Student: Which surface of the target does the binder cover?

Tutor: The target is a bacterial PPC domain-containing protein, and the site is mostly beta strands with adjoining loops, mixing aromatic and charged side chains. Every structure and binding outcome here is a computer prediction, not a measurement.

Student: This is the target sequence: MAFQEWETKASGILYRKFLAGESLVSTLESLAQAEGIREAVVTSCIGSVSELKLRNLCNWEEGSPEFRRHVLNETLEVVSADGYIQPLPDGALRVHIHIAAARPSGEMIGGHCEDATLLSGAFMYLHVVEKEPGSK

And this is the starting minibinder, of 64 residues: NSEVIEEILAHVDQFLADNGEDETKKEDMLEMAEDIYNYLEENGYDISDVTVEDVKQQLELALI

With that as the template, the best design so far, how do the binder changes Leu9→Phe, Lys25→Tyr and Leu63→Tyr fare?

Tutor: They sit in helix 1, the strand and helix 3. The starting binder cannot be placed reliably on the target, so its contacts are unknown. This variant comes out behind in the prediction, and its placement is uncertain too.

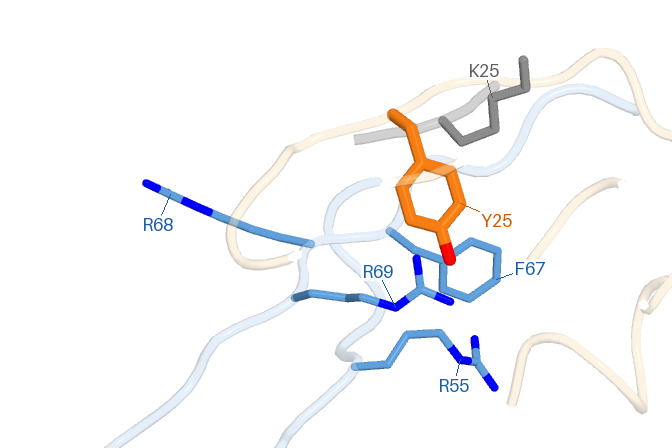
Lys25→Tyr is shown with target Arg55, Phe67, Arg68 and Arg69, with the old side chain gray, the new one orange and target residues blue. Only one of the repeated predictions is pictured each time, with dashes for its possible hydrogen bonds; only those that persist from model to model count as bonds in the text.

Student: What about Ser2→Ile, Ile5→Val and Ala10→Ile, all in helix 1?

Tutor: Predicted binding is weaker, with no dependable contacts to explain why.

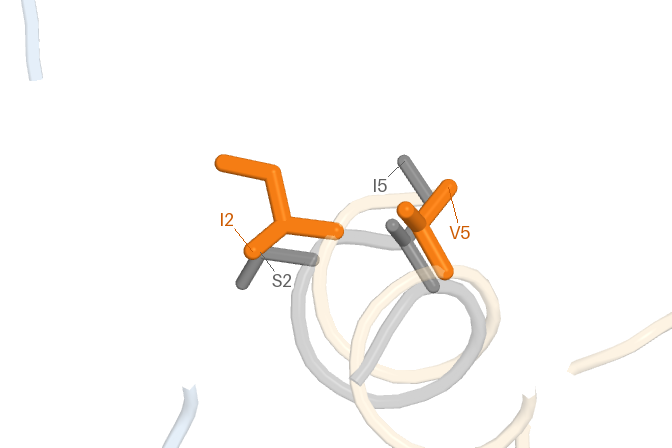
Ser2→Ile and Ile5→Val are shown with the old binder overlaid on the new pose and no target residue nearby.

Student: And Glu6→Phe in helix 1 with Asp54→Trp in helix 3?

Tutor: Trading these acids for aromatics is disfavored by the calculation. The binder still has no settled position.

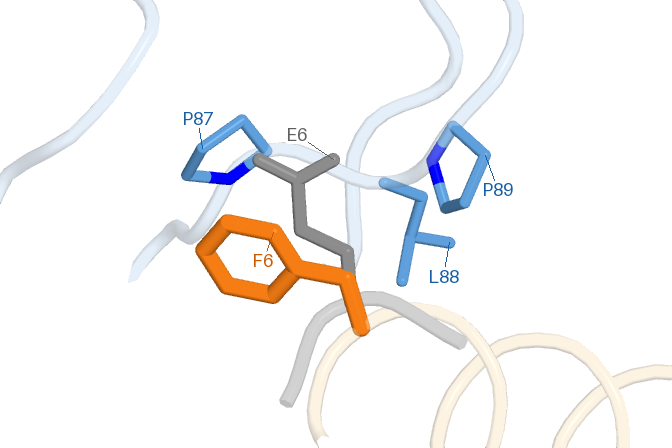
Glu6→Phe is shown with target Pro87, Leu88 and Pro89.

Student: How about the loop changes Asp28→Thr, Asp49→Pro and Val50→Glu?

Tutor: They come out behind in the prediction, again without a trustworthy interface to interpret.

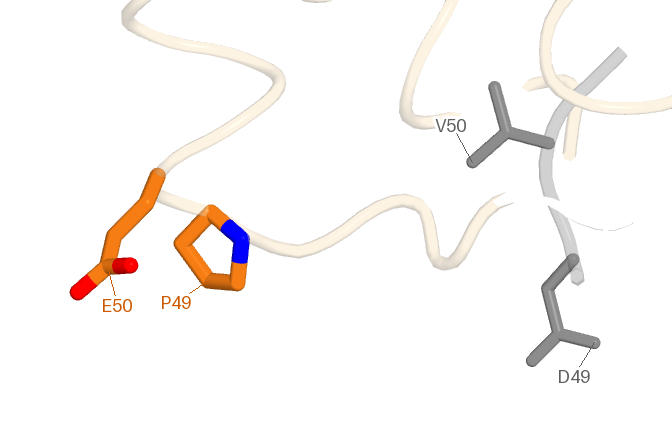
Val50→Glu and Asp49→Pro are shown with the old binder overlaid on the new pose and no target residue in range.

Student: Glu7→Arg in helix 1, with Asp22→Pro and Ile64→Val in loops?

Tutor: Predicted binding is weaker and the placement unresolved, so the starting design remains the template.

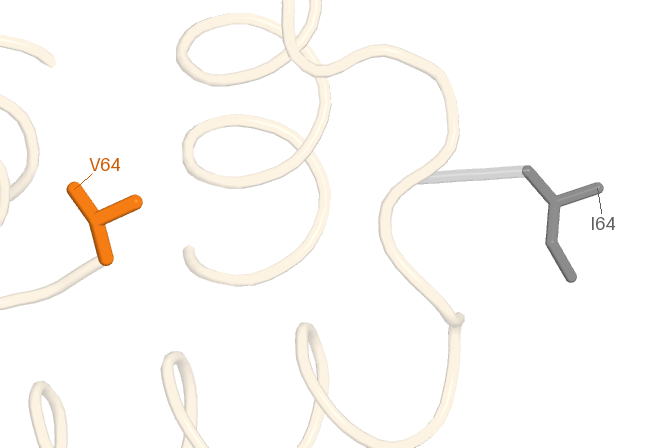
Ile64→Val is shown with the old binder superimposed on the new pose and no target residue close enough to draw.

Student: What happens with Glu27→Val, Met29→Ala and Glu60→Ile?

Tutor: These lie in the strand, helix 2 and helix 3, with no known contacts beforehand. The variant comes out far ahead in the prediction and becomes the template. Binder Val27 rests against target Pro65 and Phe67, while its backbone hydrogen-bonds to target Ser64 and Pro65. The backbone of binder Ala29 also bonds to that serine, and binder Ile60 meets target Trp60. Nonpolar side chains probably suit these rings better than glutamates, which are costly to bury, but no single change can take the credit.

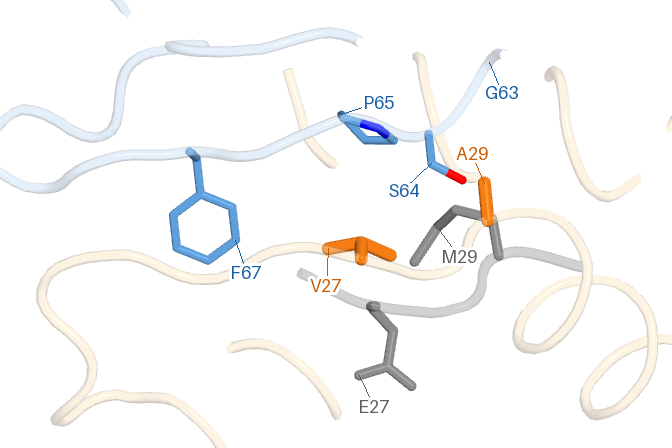
Glu27→Val and Met29→Ala are shown with target Gly63, Ser64, Pro65 and Phe67.

Student: On that template, what do Lys26→Tyr, Asp28→Thr and Leu63→Trp do?

Tutor: In the binder's strand, Lys26 forms a salt bridge with target Glu61 and touches target Glu66. Binder Asp28 grazes target Ser64, and the backbone of binder Leu63 bonds to target Arg55. Predicted binding is far weaker, and the binder can no longer be placed reliably. Losing the salt bridge or forcing in a bulky tryptophan may contribute.

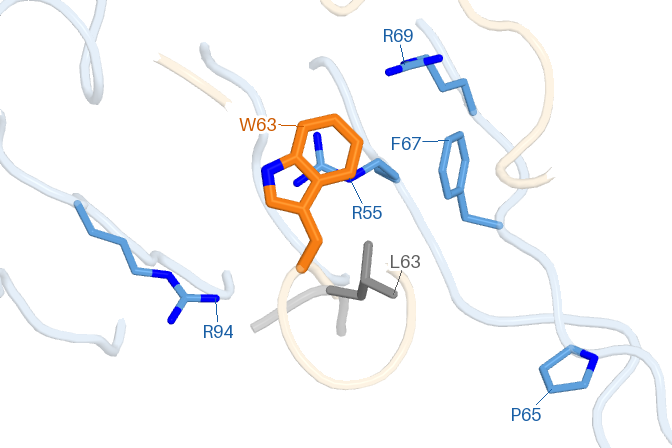
Leu63→Trp is shown with target Arg55, Pro65, Phe67, Arg69 and Arg94.

Student: And Thr24→His, Gln58→Phe and Ile60→Phe?

Tutor: Thr24, in the binder's strand, touches target Glu66 and hydrogen-bonds to target Arg68. From helix 3, Gln58 and Ile60 contact target Phe3 and Trp60, respectively. The variant is disfavored by the calculation. Both phenylalanines keep those partners, while the histidine touches both of the threonine's but shifts its hydrogen bond to Glu66. That shift or the added bulk might be responsible.

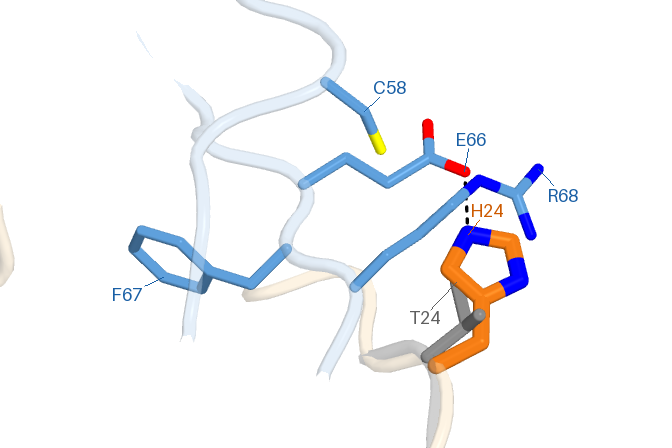
Thr24→His is shown with target Cys58, Glu66, Phe67 and Arg68.

Student: What about Thr24→Lys with Ala62→Asn?

Tutor: The threonine has those same contacts, and Ala62 in helix 3 bonds through its backbone to target Arg94. The pair comes out behind in the prediction. The lysine gains a salt bridge with target Glu66, and the asparagine adds contacts with Arg94. However, the lysine also sits near positive target Arg68, and binder Val27 loses target Phe67, which may outweigh the gains.

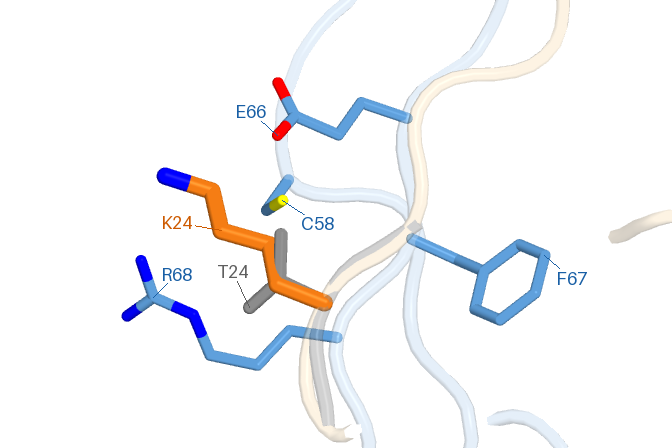
Thr24→Lys is shown with target Cys58, Glu66, Phe67 and Arg68.

Student: How do Glu6→Thr and Ile64→Ser fare?

Tutor: Binder Glu6 lies along target Pro87, Leu88 and Pro89. The binder's terminal Ile64 touches target Leu57, with backbone bonds to target His98 and His112. Predicted binding is weaker. The serine adds a backbone bond to target His96 but loses Leu57, and the threonine no longer reaches Pro89. The shorter side chains probably give up useful packing.

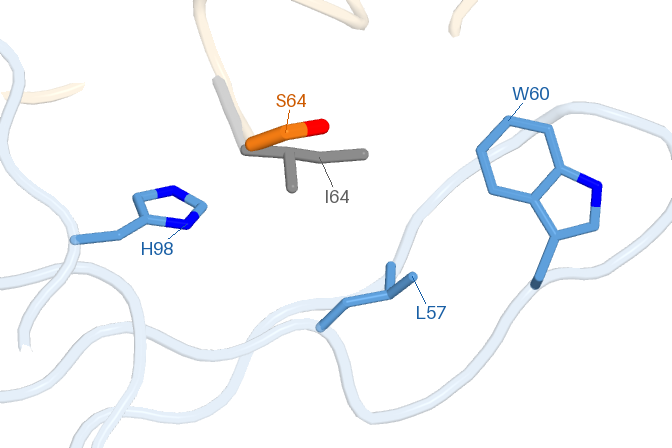
Ile64→Ser is shown with target Leu57, Trp60 and His98.

Student: And Lys25→Ile with Leu30→Asp?

Tutor: Binder Lys25 leans on target Phe67 and pairs with its backbone, while Leu30 in helix 2 has no lasting contact. This variant is favored by the calculation and becomes the template. The isoleucine keeps the backbone pairing and lies against target Arg69, and the aspartate just brushes target Ser64. Phe67 now meets binder Leu63 and Ile64 instead of Leu16, and binder Lys26 loses its salt bridge, so that bridge seems dispensable. Beta-branched isoleucine may steady the strand, though either change could matter.

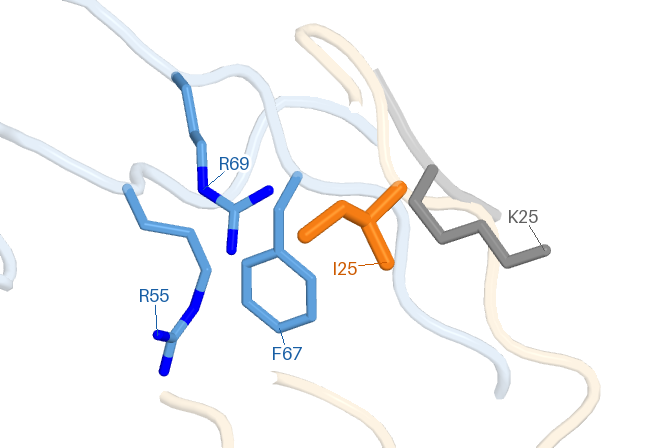
Lys25→Ile is shown with target Arg55, Phe67 and Arg69.

Student: What comes of Ser2→Gln, Thr24→Leu and Leu63→Phe?

Tutor: The old residues touch target Trp6, Glu66 and Phe67, respectively. Predicted binding is about the same, so the template stays. The glutamine bonds to target Lys131 instead, the leucine makes only glancing contacts, and the phenylalanine keeps both Phe67 and the backbone bond to target Arg55. Gains and losses may cancel.

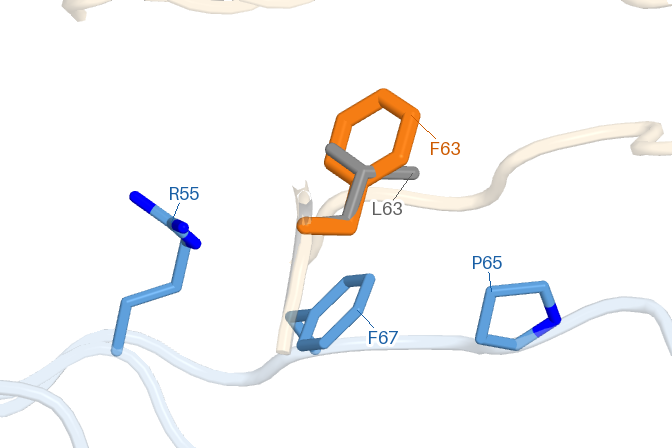
Leu63→Phe is shown with target Arg55, Pro65 and Phe67.

Student: How about Asn19→Leu, Val27→Met and Leu61→Phe?

Tutor: Asn19 in helix 1 makes a backbone bond to target Arg69, binder Val27 holds target Ser64, Pro65 and Phe67, and Leu61 in helix 3 skims target His96. The variant comes out behind in the prediction. The methionine retains only packing against Pro65, the leucine has no stable contact, and the phenylalanine stays marginal. Losing the backbone bonds at binder position 27 is a plausible cause.

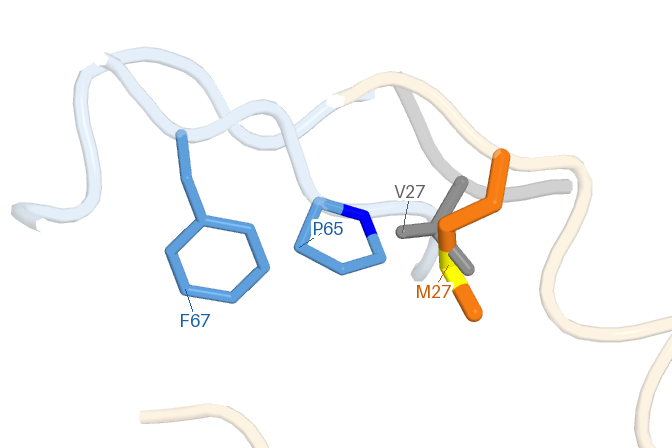
Val27→Met is shown with target Pro65 and Phe67.

Student: And Ala29→Tyr with Asp54→Tyr?

Tutor: Binder Ala29 nestles against target Ser64, and binder Asp54 against target Ala2 and Phe3. The pair is strongly disfavored by the calculation. Binder Tyr29 contacts target Gly63 and Pro65 instead, while Tyr54 finds no steady partner. Binder Val27 loses its bond to Ser64 and its packing against Pro65, and binder Ile5 loses Phe3. The large rings seem to disturb both patches.

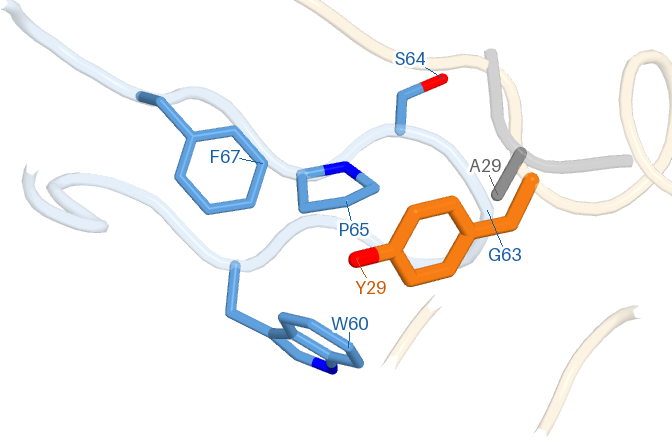
Ala29→Tyr is shown with target Trp60, Gly63, Ser64, Pro65 and Phe67.

Student: What about Glu6→Arg, Glu7→Asp and Gly20→Leu?

Tutor: Binder Glu6 covers target Pro87 through Pro89, while binder Glu7 and loop residue Gly20 lightly touch target Pro89 and Arg69, respectively. Predicted binding is weaker. The aspartate remains peripheral, and the leucine gains a backbone bond to Arg69. The new arginine keeps the packing but approaches target Arg38, suggesting charge repulsion.

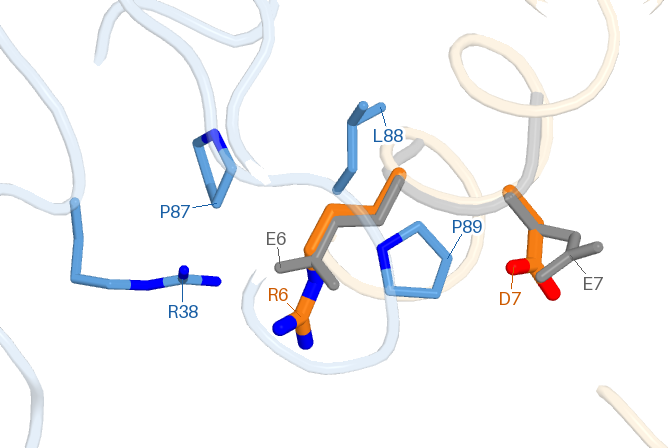
Glu6→Arg and Glu7→Asp are shown with target Arg38, Pro87, Leu88 and Pro89.

Student: And Gly20→Ser, Ala29→Ser and Ile60→Leu?

Tutor: The glycine grazes target Arg69, the alanine meets target Ser64, and the isoleucine meets target Trp60. The variant comes out about level in the prediction, and the template stays. Binder Ser20 remains marginal, Ser29 hydrogen-bonds to target Gly63 and Ser64, and the leucine reaches target Pro65 as well as Trp60. Binder Ile64 loses a backbone bond to target His96. Such modest changes in size probably preserve the fit.

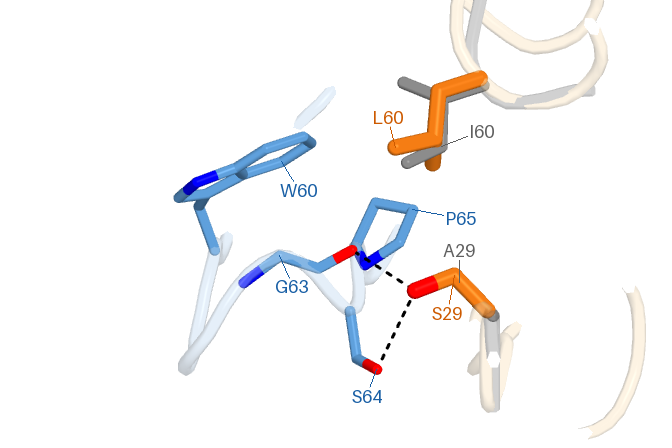
Ala29→Ser and Ile60→Leu are shown with target Trp60, Gly63, Ser64 and Pro65.

Student: Which design ranks best overall?

Tutor: The one carrying Lys25→Ile, Glu27→Val, Met29→Ala, Leu30→Asp and Glu60→Ile. Its interface is modelled with confidence, and its predicted binding is far stronger than the starting design's. Its sequence is: NSEVIEEILAHVDQFLADNGEDETIKVDADEMAEDIYNYLEENGYDISDVTVEDVKQQLILALI

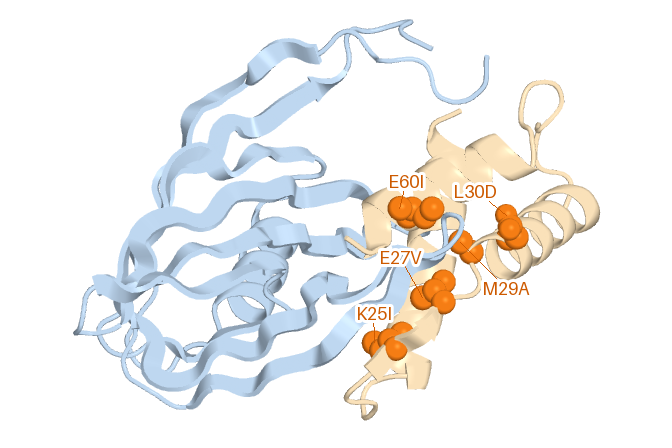
The final complex is shown with the target pale blue, the binder pale orange and side chains that differ from the start as orange spheres.

Student: So what does this target want from a binder?

Tutor: The predictions favor a binder strand that hydrogen-bonds along the target from Ser64 to Arg69, with beta-branched nonpolar residues at binder positions 25 and 27 and a small one, alanine or serine, at 29. They favor isoleucine or leucine at binder position 60 against target Trp60, and nonpolar residues at 63 and 64 beside target Phe67. In the best design, the helices also gather around target Phe3, binder Glu6 spans target Pro87 through Pro89, and binder Asp13 forms a salt bridge with target Arg94.

The predictions argue against positive charge at binder positions 6 and 24, near target arginines, and against methionine at 27, bulk at 29, tryptophan at 63 or serine at 64. Because every variant combines changes, each of these preferences is an inference.